# Minibinder mutations against a DUF2267 domain-containing protein

The target is a DUF2267 domain-containing protein.

Target sequence: MEYEDFINAVATRAKVSTDQAATLTSATLETLADRISAGQAEDLAYQLPDGLDDHLRKSPPHRRQEQAQSFGLDEFVRRVADHPAIDRALAGPGVRAVLTTLREAVSRDEFDDAVAQLGKEFRQVIEPVGADTRRRPG

Starting binder sequence: NNYEFPPGFDNFYFRMFWEWLVENGLEVSPERIRELLELYRPFFSEEEYEYLRALVERIIAEQAQ

Every structure and binding outcome described here is computed rather than measured.

## Arg32Ile/Glu35Trp/Phe43Val

Arg32Ile/Glu35Trp/Phe43Val, in the binder's second helix, gives a large predicted loss against the starting design, which remains the template. Originally, Arg32 hydrogen-bonds to the backbone of target Lys15, Glu35 lies against that lysine, and Phe43 covers target Gly92, Arg96 and Val125. Isoleucine lacks arginine's side-chain donors and valine lacks phenylalanine's reach, but the variant cannot be placed reliably and no single cause can be assigned.

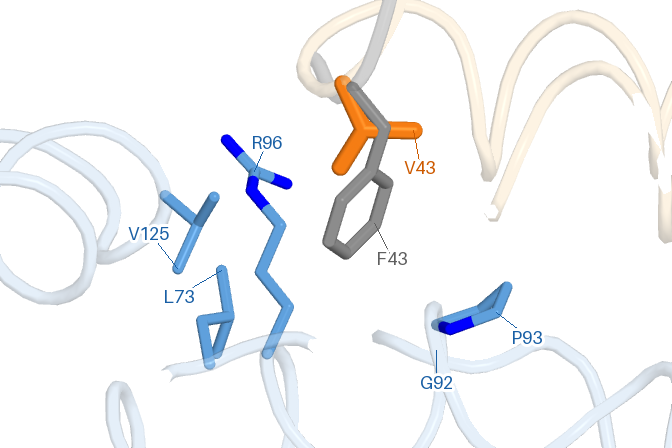
Phe43Val overlaid on the template's pose, with the old side chain in gray, the new one in orange, and target residues including Gly92, Arg96 and Val125 in blue. Each close-up shows one of several predicted models, with close polar atoms joined by dashes; only those that persist from model to model count as bonds in the text.

## Tyr13His

With Tyr13His, the binder is predicted to bind much more weakly. Tyr13, in its first helix, rests on target Leu73 and Val77 and hydrogen-bonds to Asp74 and the Leu73 backbone. The shorter histidine may fail to replace these interactions in this template, although no dependable pose is available to show it.

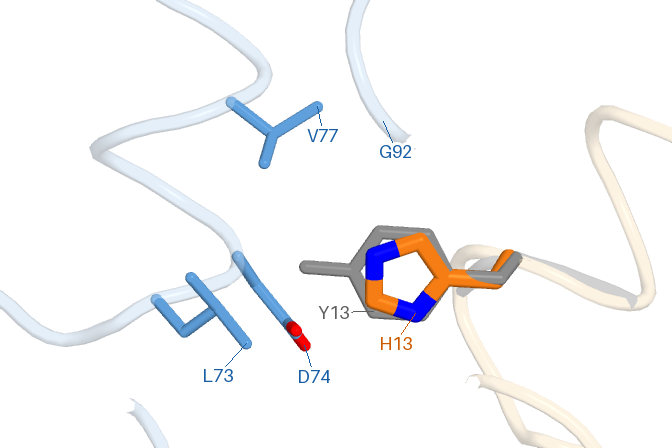
Tyr13His overlaid on the template's pose, near target Leu73, Asp74 and Val77.

## Leu39Ala

Leu39Ala greatly reduces predicted binding. From the second helix, leucine spans target Ala14, Lys15 and Pro93, whereas alanine reaches only Pro93. The lost nonpolar coverage probably outweighs a new contact between binder Met16 and target Val77.

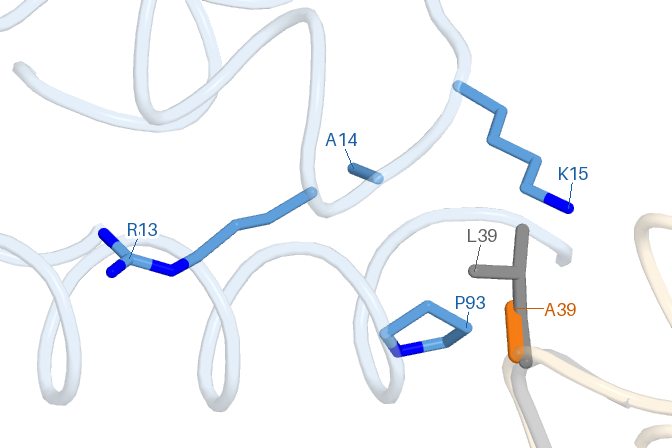
Leu39Ala beside target Ala14, Lys15 and Pro93.

## Tyr13Phe/Tyr40Gly/Phe43Trp

The calculation disfavors Tyr13Phe/Tyr40Gly/Phe43Trp. Phe13 retains target Leu73 and Val77 but loses the tyrosine's hydrogen bonds. Tyr40, in the second helix, lies on target Ala89 and Pro93 and bonds to the Ala89 backbone, while glycine only grazes Pro93. Trp43 gives up target Arg96 and gains Leu73 and Val77. New contacts elsewhere, including a salt bridge from binder Glu19 to target Arg88, apparently do not compensate.

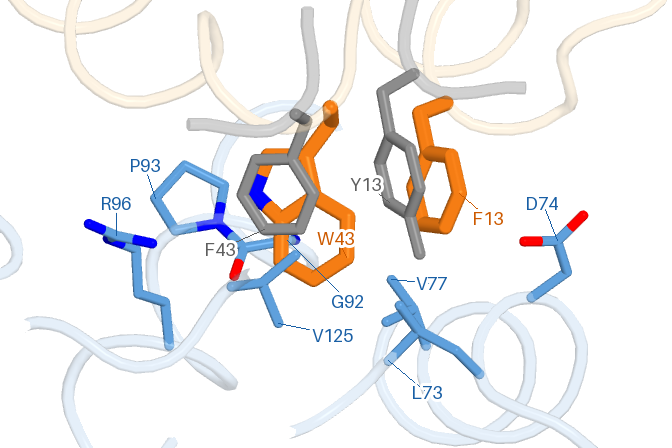
Phe43Trp and Tyr13Phe among target Leu73, Asp74, Val77, Gly92, Arg96 and Val125.

## Phe43Tyr

Phe43Tyr causes a large predicted loss. The ring keeps target Gly92 and Val125, adds Leu73 and hydrogen-bonds to the Gly92 backbone, but leaves Arg96. The new bond may not repay the cost of burying a hydroxyl and losing the arginine contact.

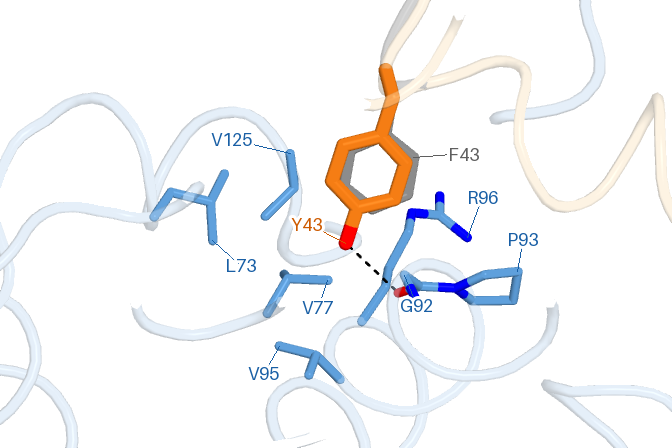
Phe43Tyr with target Leu73, Gly92, Arg96 and Val125.

## Phe12Trp/Glu35Ile/Tyr40Lys

For Phe12Trp/Glu35Ile/Tyr40Lys, predicted binding falls sharply. In the template, first-helix Phe12 sits against target Asp74, Val77 and Arg78. The mutations enlarge that ring, remove the acid beside target Lys15, and put a flexible cation in place of the ring over target Ala89 and Pro93. With the variant's placement uncertain, any of them could be responsible.

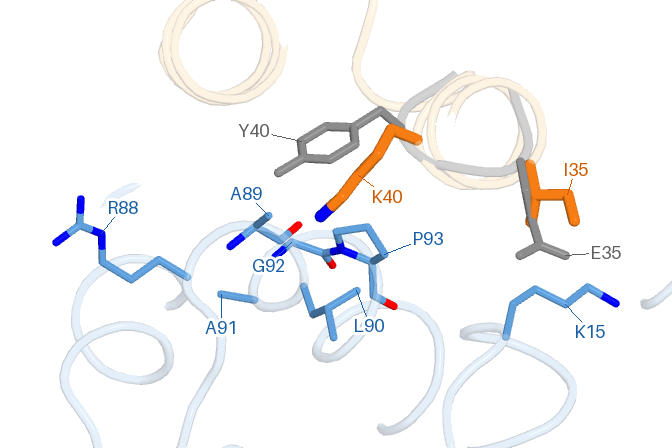
Tyr40Lys and Glu35Ile overlaid on the template's pose, near target Lys15, Ala89 and Pro93.

## Phe43Gln

Phe43Gln is strongly disfavored by the calculation, and no convincing complex emerges. A flexible, polar amide is probably a poor substitute for the flat, nonpolar ring that covers target Gly92, Arg96 and Val125.

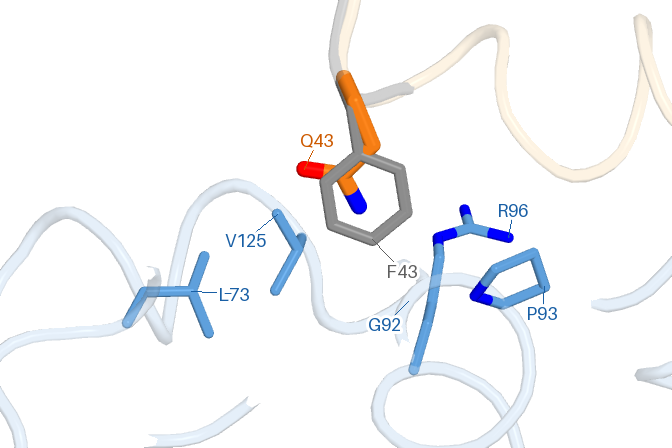
Phe43Gln overlaid on the template's pose, near target Gly92, Arg96 and Val125.

## Leu39Tyr

The Leu39Tyr variant is predicted to bind far more weakly, and its pose is unresolved. Tyrosine may be too bulky for the space between target Ala14, Lys15 and Pro93. Since alanine also fares badly, the site seems to suit a side chain of leucine's size.

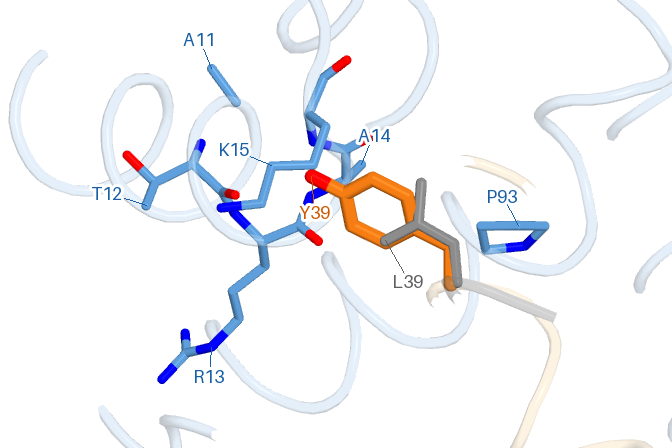
Leu39Tyr overlaid on the template's pose, near target Ala14, Lys15 and Pro93.

## Ile33Leu

Ile33Leu brings a large predicted loss. Neither side chain at this second-helix position makes persistent contact with the target, so the contacts do not explain the result. An effect on the binder's own packing is possible.

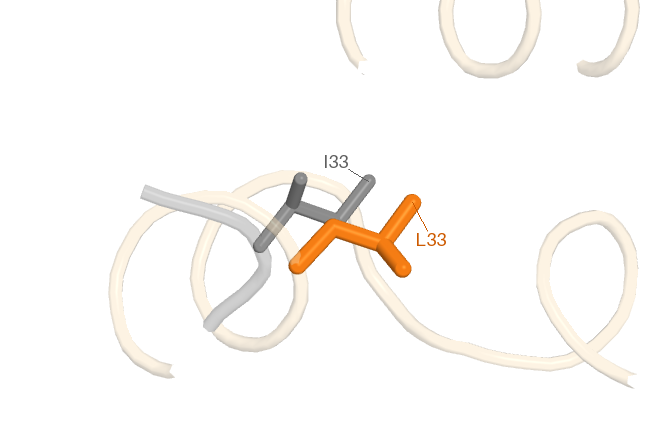
Ile33Leu, with no target residue close enough to be drawn.

## Tyr40Trp

Tyr40Trp gives a predicted gain and becomes the template. Tryptophan preserves the contacts with target Ala89 and Pro93 and the hydrogen bond to the Ala89 backbone, and it extends onto Gly92. The indole plausibly suits this patch because small residues leave room for a broad ring that still carries a donor. Elsewhere, binder Met16 meets target Val77, and binder Tyr13 shifts its Asp74 hydrogen bond from side chain to backbone.

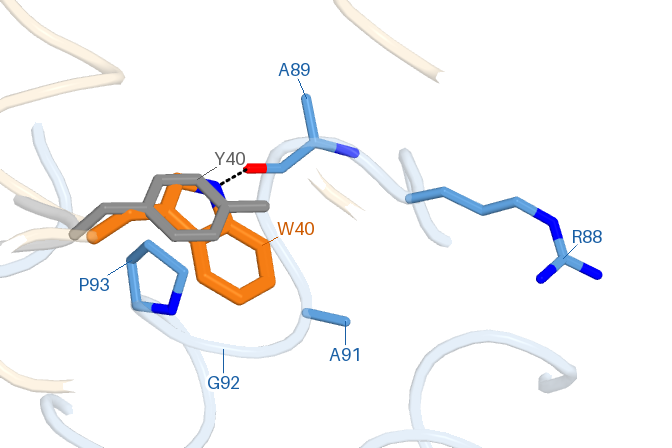
Tyr40Trp against target Ala89, Gly92 and Pro93.

## Tyr13His/Glu35Gln/Leu37Val

The Tyr13His/Glu35Gln/Leu37Val variant is predicted to bind more tightly and becomes the template. His13 stays against target Leu73, Asp74 and Val77 without the tyrosine's backbone hydrogen bonds. Gln35 keeps the contact with target Lys15, and position 37 remains off the interface. Binder Trp20 gains target Arg88, and binder Phe43 gains target Leu73. No mutation can be credited individually, but the contrast with Tyr13His alone suggests that histidine's effect depends on the surrounding sequence.

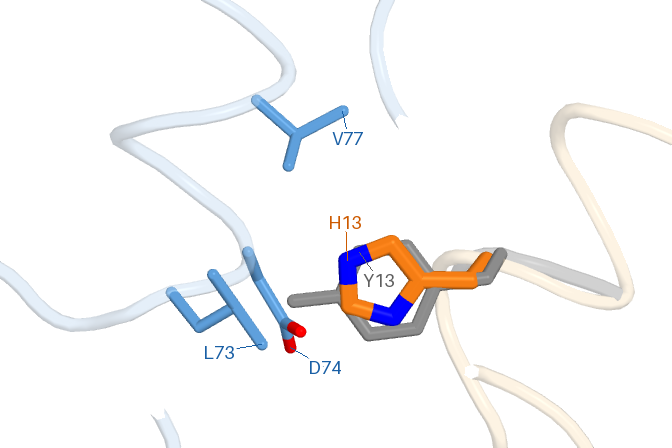
Tyr13His against target Leu73, Asp74 and Val77.

## Leu36Ala

Predicted binding is greatly reduced by Leu36Ala. This second-helix leucine only brushes target Ala89 and Leu90, and alanine loses even that. Binder Trp20 also parts from target Arg88, so the leucine may help support neighboring interface residues.

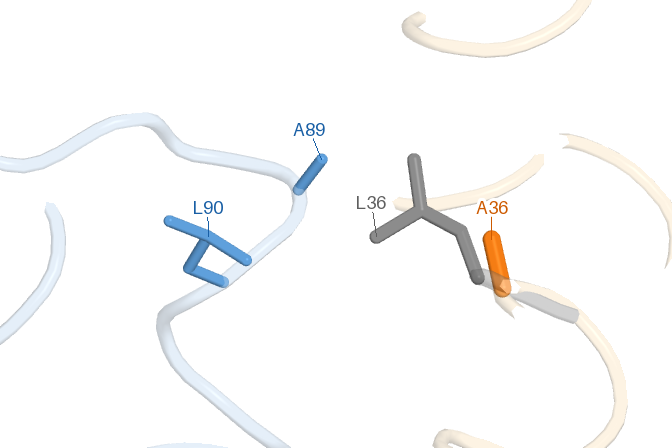
Leu36Ala near target Ala89 and Leu90.

## Arg53Lys

Arg53Lys leaves predicted binding essentially unchanged, and the template stays. The exchange conserves the positive charge at a third-helix position where neither residue engages the target.

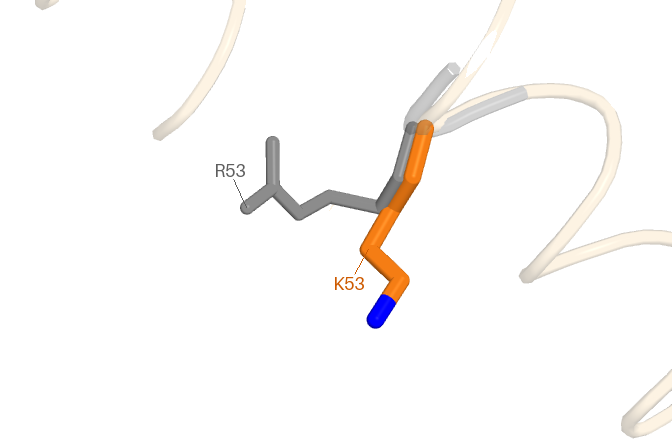
Arg53Lys, with no target residue within drawing range.

## His13Tyr/Ile33Leu/Gln35Glu

His13Tyr/Ile33Leu/Gln35Glu results in a predicted loss. Tyr13 restores hydrogen bonds to the backbone of target Leu73 and Asp74, Glu35 still touches target Lys15, and Leu33 stays off the interface. Binder Met16 gains target Ala81, while binder Trp20 loses target Arg88. Ile33Leu is a suspect, given its earlier result alone, but this trial does not separate it from the reversions.

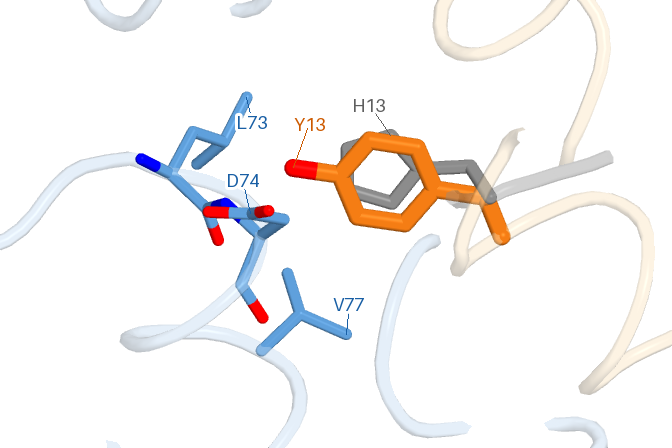
His13Tyr beside target Leu73, Asp74 and Val77.

## His13Ser/Glu19Met/Leu36Phe

The calculation strongly disfavors His13Ser/Glu19Met/Leu36Phe. Ser13 hydrogen-bonds to target Asp74 but gives up the ring's packing on Leu73 and Val77. Met19 loses the glutamate's marginal contact with target Arg88, and Phe36 settles against target Leu90. Binder Phe12 shifts toward target Val77 and Ala81, while binder Met16 and Trp20 lose target Val77 and Arg88, respectively. The new polar bonds apparently cannot offset this disturbed packing.

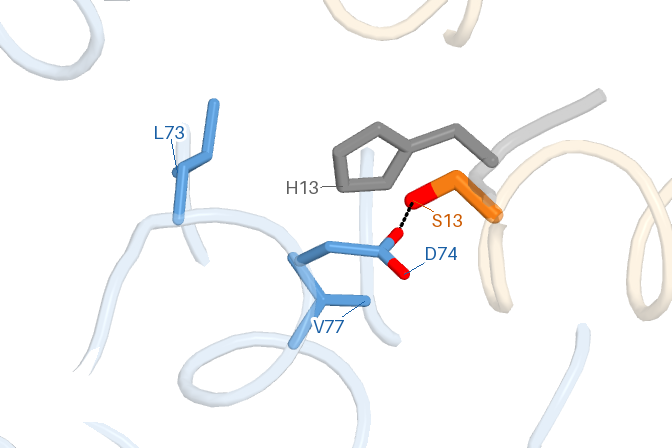
His13Ser beside target Leu73, Asp74 and Val77.

## Phe12Met/Glu19Asp/Pro42Ala

With Phe12Met/Glu19Asp/Pro42Ala, predicted binding is reduced. Met12 keeps target Asp74 but not Arg78, and the shorter Asp19 no longer reaches target Arg88, which binder Trp20 also loses. In the second helix, Ala42 retains proline's contact with target Arg96 and adds Val125. Binder His13 gains a hydrogen bond to target Asp74, and binder Met16 reaches target Arg78. The first-helix losses may dominate, though no mutation is isolated.

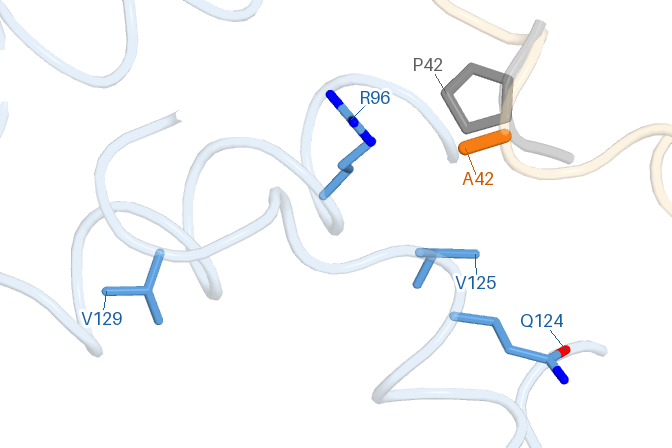
Pro42Ala near target Arg96 and Val125.

## Asn24His/Leu26Lys/Gln35Glu

Asn24His/Leu26Lys/Gln35Glu produces a large predicted loss. The mutated positions barely change their contacts: 24 grazes target Arg88, 26 stays clear of the target, and 35 touches target Lys15. Binder His13 and Trp20 gain hydrogen bonds to target Asp74 and Asp87, respectively, while binder Met16 leaves target Val77. These shifts hardly explain the size of the loss, and a charge replacing Leu26 may unsettle the binder's fold.

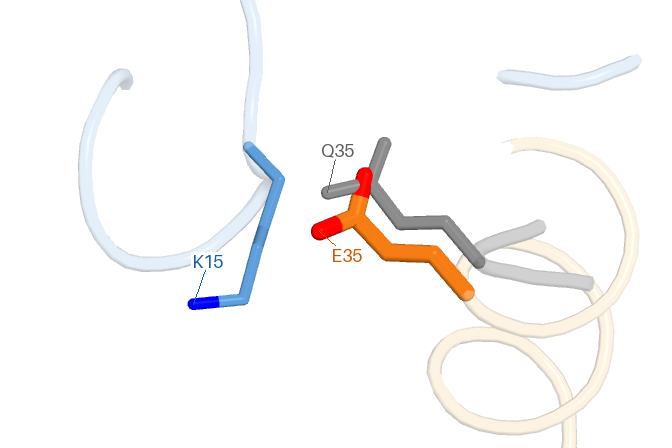
Gln35Glu next to target Lys15.

## Asn1Ser

Asn1Ser makes no appreciable difference to predicted binding and is not retained. Both residues are small and polar, and neither holds a target contact from the binder's N-terminal loop.

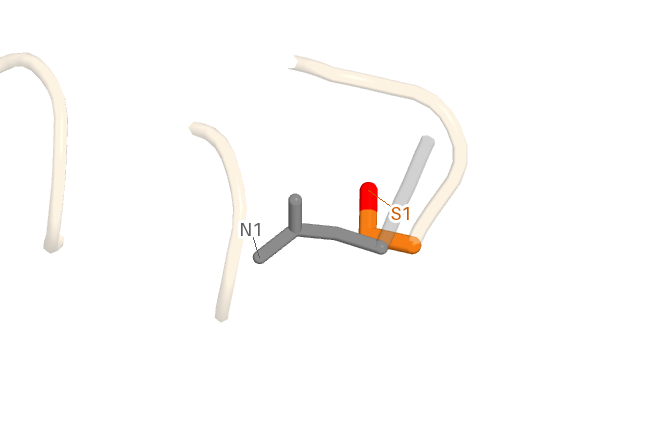
Asn1Ser, with no target residue near enough to be shown.

## His13Phe

After His13Phe, predicted binding is about the same, so the template keeps histidine. Phenylalanine lies against the same target residues, Leu73, Asp74 and Val77. In this background, ring packing appears to matter more than histidine's polar atoms.

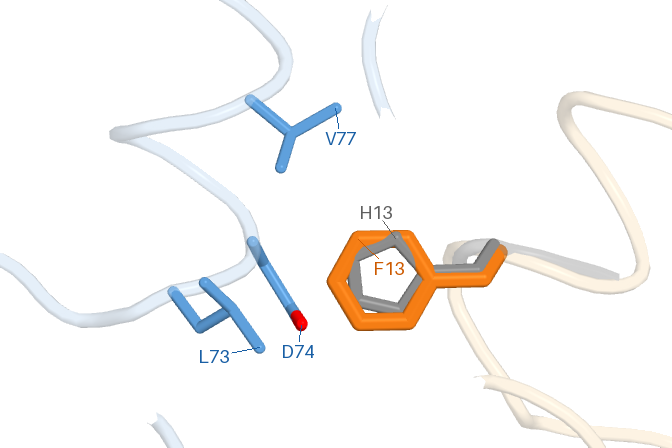
His13Phe against target Leu73, Asp74 and Val77.

## What the target wants from a binder

The best design overall carries Tyr13His/Glu35Gln/Leu37Val/Tyr40Trp. It is predicted to bind more tightly than the starting design, with a confidently modelled interface.

Final binder sequence: NNYEFPPGFDNFHFRMFWEWLVENGLEVSPERIRQLVELWRPFFSEEEYEYLRALVERIIAEQAQ

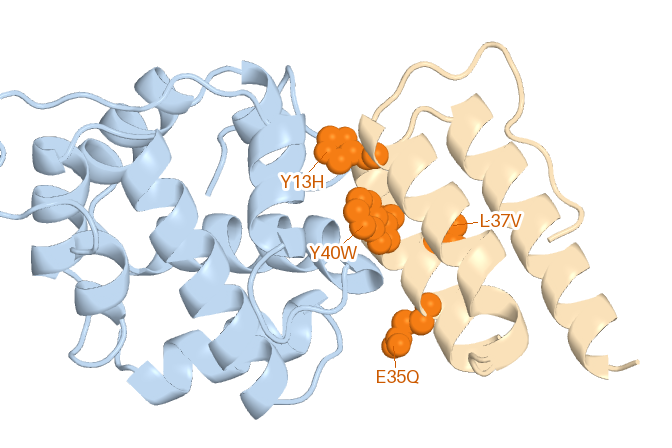
The final complex, with the target in pale blue, the binder in pale orange, and side chains that differ from the start as orange spheres.

On the binder's second helix, the predictions favor closely fitted, largely nonpolar side chains. Trp40 covers target Ala89, Gly92 and Pro93 while bonding to the Ala89 backbone, and it is the only mutation with a predicted gain on its own. Phe43 lies against target Leu73, Gly92, Arg96 and Val125, where tyrosine and glutamine are strongly disfavored. Leu39 spans target Ala14, Lys15 and Pro93 and tolerates neither alanine nor tyrosine. Binder Arg32 and Gln35 meet target Lys15, and binder Pro42 meets target Arg96, although none is tested alone.

On the first helix, the predictions favor a ring at position 13 over target Leu73, Asp74 and Val77, with histidine and phenylalanine comparable in the final background. Around it, binder Phe12 contacts target Asp74 and Arg78, binder Met16 contacts target Val77, and binder Trp20 contacts target Arg88 and Ala89.

The calculations argue against trading this packing for extra hydrogen bonds, which appear in several variants predicted to bind more weakly. They also favor keeping binder Ile33 and Leu36, where single mutations give large predicted losses despite little or no contact with the target.